The target is the LexA repressor from Clostridia.

Target sequence: MAAYRFTKSNLKETLEIIYAFIVSYVKREGYPPSVREICQGVGIKSTSTVHAHLRRLQDEGKIEYIPGKRRAIMIKDIARESETTLPKEIPLVGTVTAGVPILAEENIDHYLPFPAEYFNSAEYFMLKVRGDSMINAHIMDGDYVIVRRDNMANMNQIIVAMIGNEATVKRLTYRKGHALLQPENPAYEPIPFEDDDCRILGVVDGIFRPKVN

Starting binder sequence: SEEDDRLAAELLEIFKGEVAENLDGLVAAKAAGDDAAIDQFAWDRAQDLAREHIPNPGKNPDRLLRMTKRLFRLFYELASRVAEAELERRRARQ

This is the structural model for those sequences.
């Protein structure tokens, strides 16, 4: 677990891991971790490396840190306020047009706030579902799908794809080296995902259903 | 394009080595009739290799997707054929 993780991490990723460990530790214990506890928690062998990273986090305004004083790490109130209390504002896209970026202002109807803890740092948007092609995946007409923006997707993920001028919500599947868009409703046929004018807009990570009966 | 033809051929050579490294798993999938596992392997590697070797893949999403789909077809065909041939060789030795 520990040794190979840091041979693959970049500096930004390492700083994020250390900061997240500090925040989690303070929430759990009620006091900040020592430098050695950070070393153990994130898999860094050298305390001097952790000291360098703590200085970088301080330079970024995320912590205050007093070298040489035990447990002298303070999380900045502004960073805590930004990450823990403010909602994530997710745009609802009303119009999807080929050749126009999905998050262009003219496509956004408005924003909806959500608790930030359900989302990572990725870029998200919502689309309103029309039709019943995904009912066996429990995605109903009138639902909002919460989409993590990405230009690639993995097998069996539910995605938003652009085919010609229309966005559609389908499961990405494969049959013997051929990509398909699979409806989750037997009334509909799979759609070949092979034309050059196809595009992946993102992966569906959630559903918001504002009304139930 | 000529550049994409050259790239696809280069990445296929890399993938041949990956088939050899993953041969036991691919043979097991073929023996179970699990073509979906072979599809998943081929798709995952096609995506990774295309993303790693196309310049500025975030700025070239159409080229990235086209190359990924092209590699996926080639990779699936190779992995499936090699796994089937190796399965037959193993059954003949038993």
């Amino acid at each position: 677990m520990a040794a190979y993780r840091f041979t693959k991490s970049n500096l930004k990723e390492t700083l994020e891991i250390i900061y997240a460990f500090i925040v989690s530790y303070v929430k759990r214990e009620g006091y900040p971790p020592s430098v050695r506890e950070i070393c153990q928690g994130v898999g860094i062998k050298s305390t001097s490396t952790v000291h360098a990273h703590l200085r970088r986090l301080q330079d970024e305004g995320k912590i205050e840190y007093i070298p040489g004083k035990r447990r002298a790490i303070m999380i900045k109130d502004i960073a805590r306020e930004s990450e823990t209390t403010l909602p994530k504002e997710i745009p609802l896209v009303g119009t999807v047009t080929a050749g126009v970026p999905i998050l262009a202002e003219e496509n956004i109807d408005h924003y909806l706030p959500f608790p930030a803890e359900y989302f990572n740092s990725a870029e998200y948007f919502m689309l309103k579902v029309r039709g019943d092609s995904m009912i066996n995946a429990h995605i109903m007409d009138g639902d909002y799908v919460i989409v993590r923006r990405d230009n690639m997707a993995n097998m069996n993920q539910i995605i938003v794809a652009m085919i010609g001028n229309e966005a559609t919500v389908k499961r990405l599947t494969y049959r013997k080296g051929h990509a398909l868009l699979q409806p989750e409703n037997p009334a509909y046929e799979p759609i070949p995902f092979e034309d050059d004018d196809c595009r992946i807009l993102g992966v569906v990570d959630g559903i918001f259903r504002p009304k139930v009966n | 394009s000529e550049e994409d033809d050259r790239l696809a051929a280069e990445l296929l050579e890399i993938f041949k080595g990956e088939v050899a490294e993953n041969l036991d798993g691919l043979v097991a999938a073929k023996a179970a009739g699990d073509d979906a596992a072979i599809d998943q392997f081929a798709w995952d590697r096609a995506q990774d290799l295309a993303r790693e070797h196309i310049p500025n893949p975030g700025k070239n999403p159409d080229r990235l997707l086209r190359m990924t789909k092209r590699l996926f077809r080639l990779f699936y065909e190779l992995a499936s054929r090699v796994a089937e041939a190796e399965l037959e060789r193993r059954r003949a030795r038993q």

All structures, and all verdicts on whether a mutation strengthens, weakens or preserves binding, are computed rather than measured.

The F72→H variant is predicted to bind more weakly than the starting design, which serves as the initial reference. On binder helix 3, F72 rests against the target's Y174, G177 and H178. Histidine adds a hydrogen bond to the G177 backbone but loses Y174, suggesting that the larger nonpolar ring is worth more than the bond.

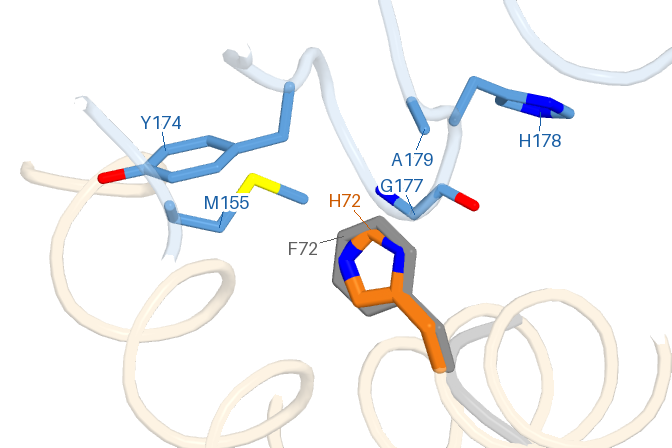
F72→H near target Y174, G177 and H178, with the old binder overlaid on the new pose (old side chain gray, new orange, target blue). Each close-up shows one of several predicted models, with close polar atoms joined by dashes; the text goes by what most predictions agree on, which may be fewer bonds.

If the binder is given A36→I, W43→M and Q47→W, all on helix 2, it is expected to bind far worse. No reliable pose emerges. In the reference, W43 meets target L172, Q47 meets M152 and hydrogen-bonds to N154, and both bond to the A153 backbone. Disturbing this network may be responsible, though the mutations cannot be separated.

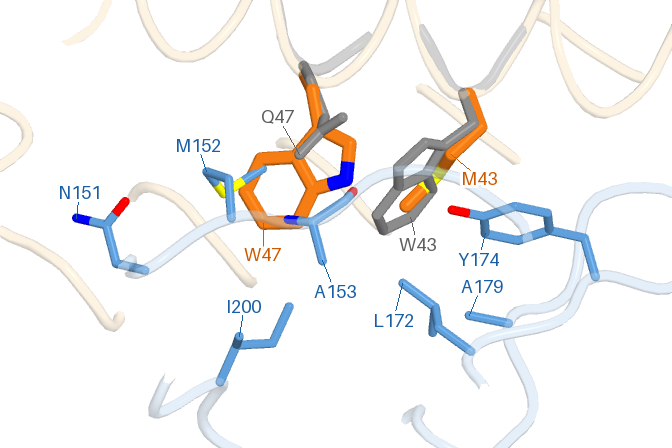
Q47→W and W43→M near target M152, A153 and L172, with the variant overlaid on the earlier pose.

With L65→M, the binder appears in the model to bind about as tightly. This helix 3 side chain keeps target F193 and trades R199 for I200, while the pose shifts and Q47 loses its bond to target N154. The site seems to accept either hydrophobic residue, and the reference stands.

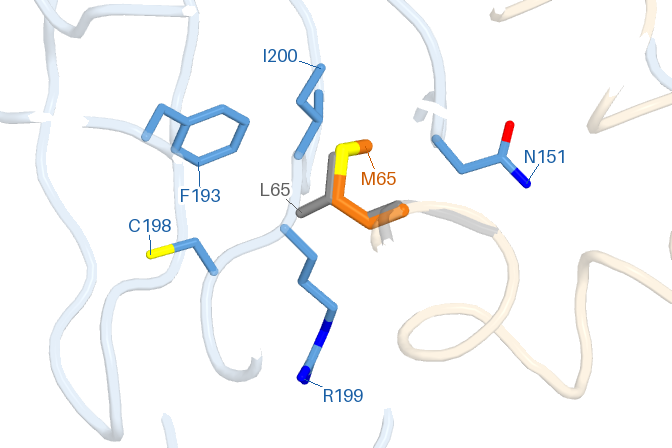
L65→M near target F193, R199 and I200, with the old binder overlaid on the new pose.

When the A50→V, L64→R variant is set against the reference, its predicted binding is superior, and it becomes the new reference. V50 on helix 2 now grazes target M152, while R64 on helix 3 touches it more lightly than leucine did. These slight contacts do not explain the gain.

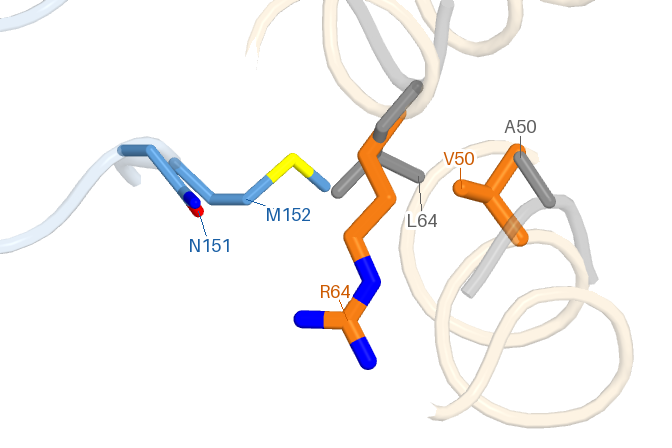
L64→R and A50→V beside target N151 and M152.

The D62→N variant is expected to bind on par with the reference and is not kept. On helix 3, D62 forms a salt bridge with target R199. Asparagine stays against R199 and hydrogen-bonds to the backbone of target D196, which may offset the lost charge pair.

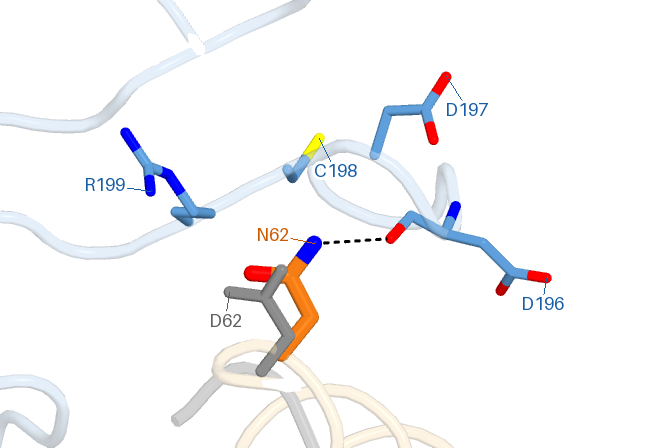
D62→N near target D196 and R199.

Given F72→S and R73→T, the binder is predicted to bind worse. Serine only brushes target Y174 and G177, whereas the ring also reached M155 and H178. Threonine bonds to the G177 backbone but gives up arginine's hold on H178 and its salt bridge with target E194. Both side chains are probably too short to cover this surface.

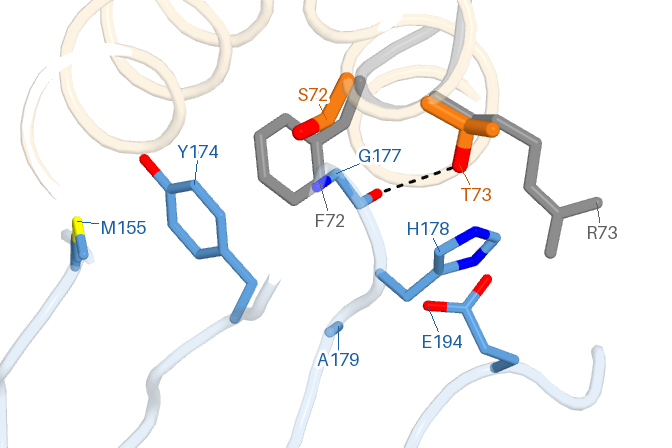
F72→S and R73→T near target Y174, G177, H178 and E194.

With A36→K, R64→G and R66→T, modelled binding appears far less tight. K36 moves from target Y174 to M155, G64 leaves M152, and T66 on helix 3 loses the salt bridge and hydrogen bond to D196. Glycine may also loosen the helix, but no single cause is isolated.

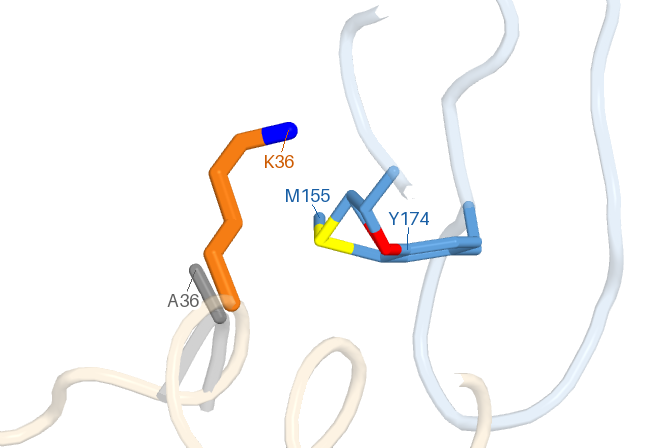
A36→K near target M155 and Y174.

Set against the reference, the K69→L variant has superior predicted binding and takes its place. On helix 3, lysine bonded to the backbone of target F193 and D195. Leucine only skims A179 and F193, while binder R66 gains a bond to the backbone of target C198. A nonpolar residue may suit this spot by avoiding the cost of partly burying a charge.

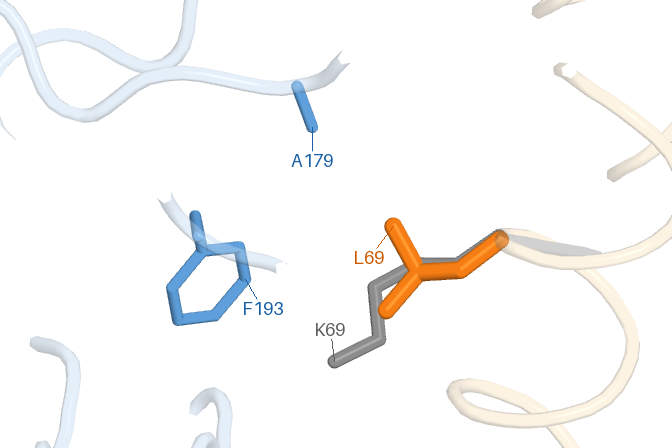
K69→L near target A179 and F193, with the old binder overlaid on the new pose.

The A36→D variant is predicted to match the reference in binding. Alanine has no persistent contact in the current model, and aspartate reaches target Y174. The added contact seems to contribute little, and alanine stays.

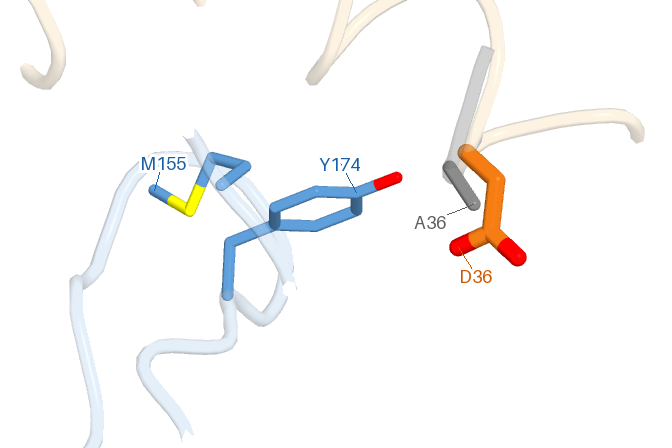
A36→D near target M155 and Y174.

If given L26→F, F72→Y and R73→Y, the binder is expected to bind far worse. Position 26 on helix 1 loses target F6. The tyrosines preserve the old contacts, and Y72 adds a bond to the backbone of target G177. On helix 2, however, D35 loses its salt bridge with target K176, and D39 no longer lies against that lysine. The bulkier rings may displace this target loop.

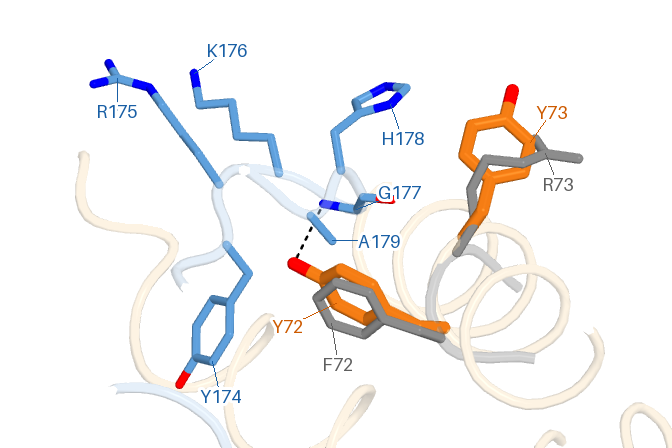
F72→Y and R73→Y beside target residues Y174 to A179.

With N56→D, the binder appears to bind just as tightly in the prediction, and the reference is unchanged. Neither residue at this loop position makes lasting contact with the target, which probably explains the indifference to charge.

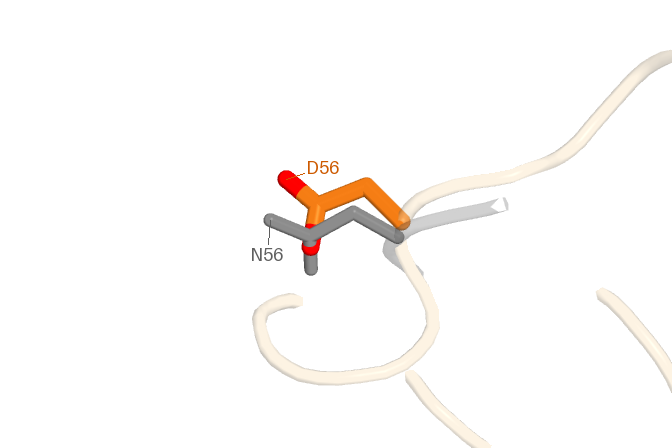
N56→D, with no target residue close enough to be drawn.

The A32→L, D39→N, L65→Y variant is computed to be far inferior to the reference in binding. L32 on helix 1 stays clear of the target. Y65 bonds to the backbone of target F193 but loses R199. N39 keeps its bonds to the target's K176 and G177 backbone, yet no longer nestles against K176, and the D35 salt bridge disappears. Removing a negative charge beside that lysine is one plausible cause.

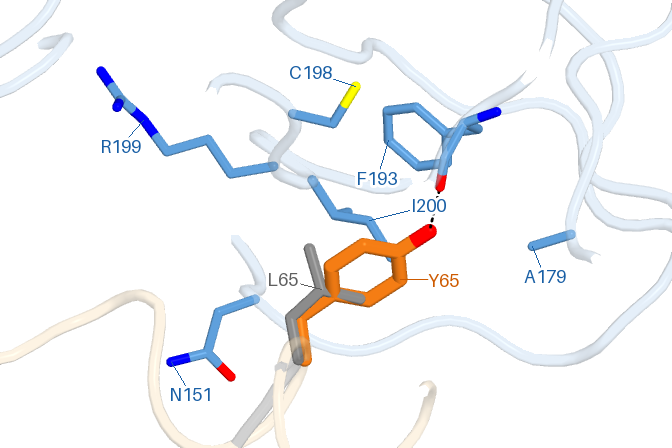
L65→Y near target F193, R199 and I200.

The Y76→I variant is expected to bind far more weakly than the reference. On helix 3, Y76 lies against target K176 and G177, whereas isoleucine reaches only G177. Binder D35 also loses its salt bridge with K176, and D39 its bond to that residue's backbone. Since a single mutation does all this, the ring likely holds K176 in place for both aspartates.

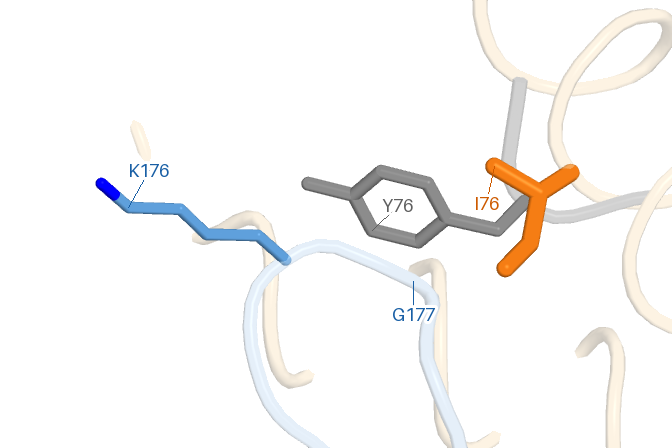
Y76→I beside target K176 and G177.

If the binder is given R73→L, it is predicted to bind worse. Leucine keeps target H178 and adds G177, and binder R66 gains a salt bridge with target D196, but D35 loses some contact with K176. Arginine's length and charge may better suit a site near target E194, though the contacts alone do not settle this.

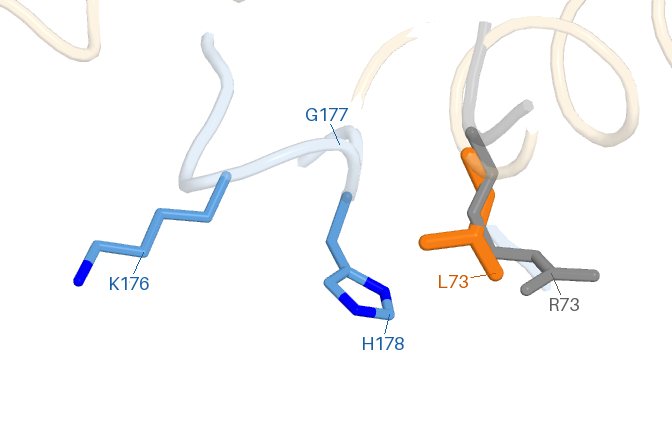
R73→L near target K176, G177 and H178.

With L26→E, modelled binding appears just as tight, and the reference is retained. Glutamate gives up leucine's contact with target F6, so this contact outside the main site seems dispensable.

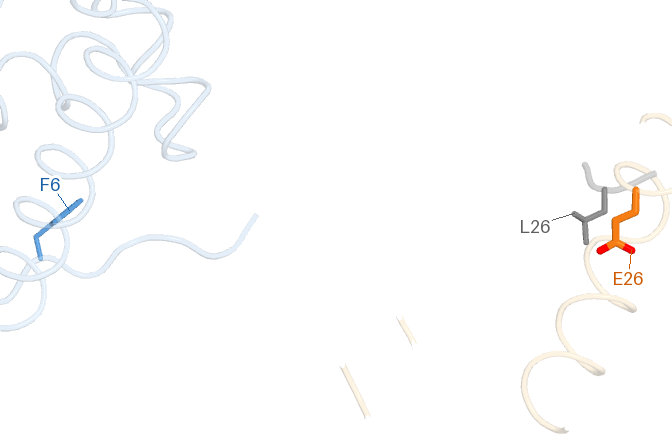
L26→E near target F6.

Compared with the reference, the Q47→K, G58→N, R64→L variant shows superior predicted binding and is adopted. K47 keeps target M152 and the hydrogen bond to N154, but not the bond to A153. N58, in a loop, grazes target N151, and the restored L64 sits against M152. Binder W43 now also reaches M152, R51 bonds to N151, and L65 meets C198, although R66 loses its bond there. A closer fit around M152 may explain the gain, which cannot be assigned to one mutation.

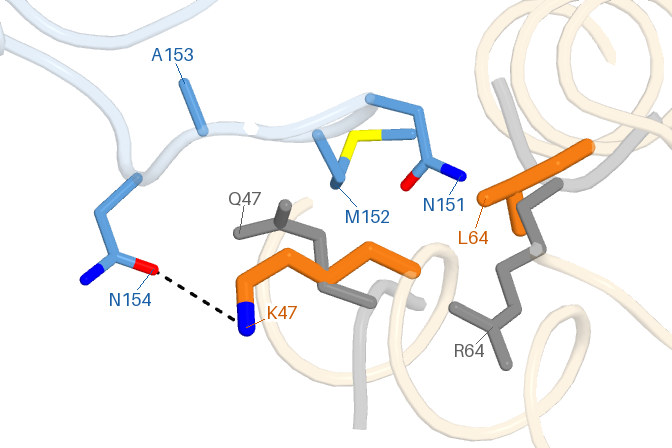
Q47→K and R64→L near target residues N151 to N154.

This variant is the best overall, and it is predicted to bind far better than the starting design, with a confidently modelled interface. It carries Q47→K, A50→V, G58→N and K69→L, with position 64 returned to leucine.

Final binder sequence: SEEDDRLAAELLEIFKGEVAENLDGLVAAKAAGDDAAIDQFAWDRAKDLVREHIPNPNKNPDRLLRMTLRLFRLFYELASRVAEAELERRRARQ

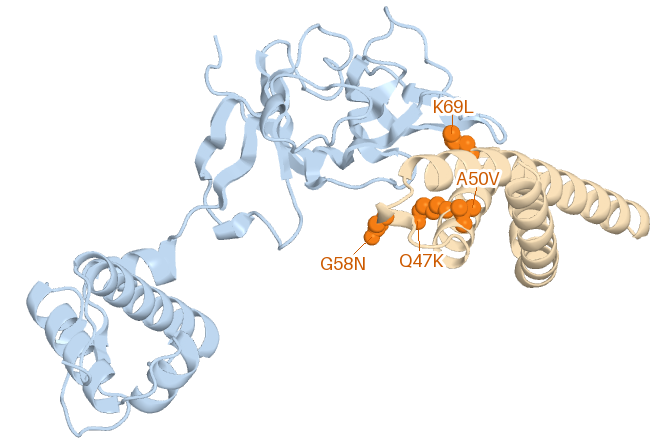
The final complex, with the target pale blue, the binder pale orange and side chains that differ from the start as orange spheres.

The predictions favor a binder that grips the target's Y174 to H178 segment with both helices 2 and 3. Helix 2 supplies the acidic D35 and D39 beside target K176, while helix 3 supplies the aromatic F72 and Y76 and the long, basic R73. Around target M152 to N154, the favored binder has W43, a long hydrogen-bonding residue at 47 and leucine at 64, although the evidence here comes from combined mutations. Near target F193, it has leucine or methionine at 65 and leucine rather than lysine at 69. Binder positions 26, 36, 56 and 62 tolerate the charge changes tested singly.

The predictions disfavor smaller or more polar residues at binder position 72, loss of the ring at 76, and replacement of R73. Above all, they argue against disturbing the contacts around target K176, since every variant that loses the D35 salt bridge is expected to bind far worse, even when it gains hydrogen bonds elsewhere.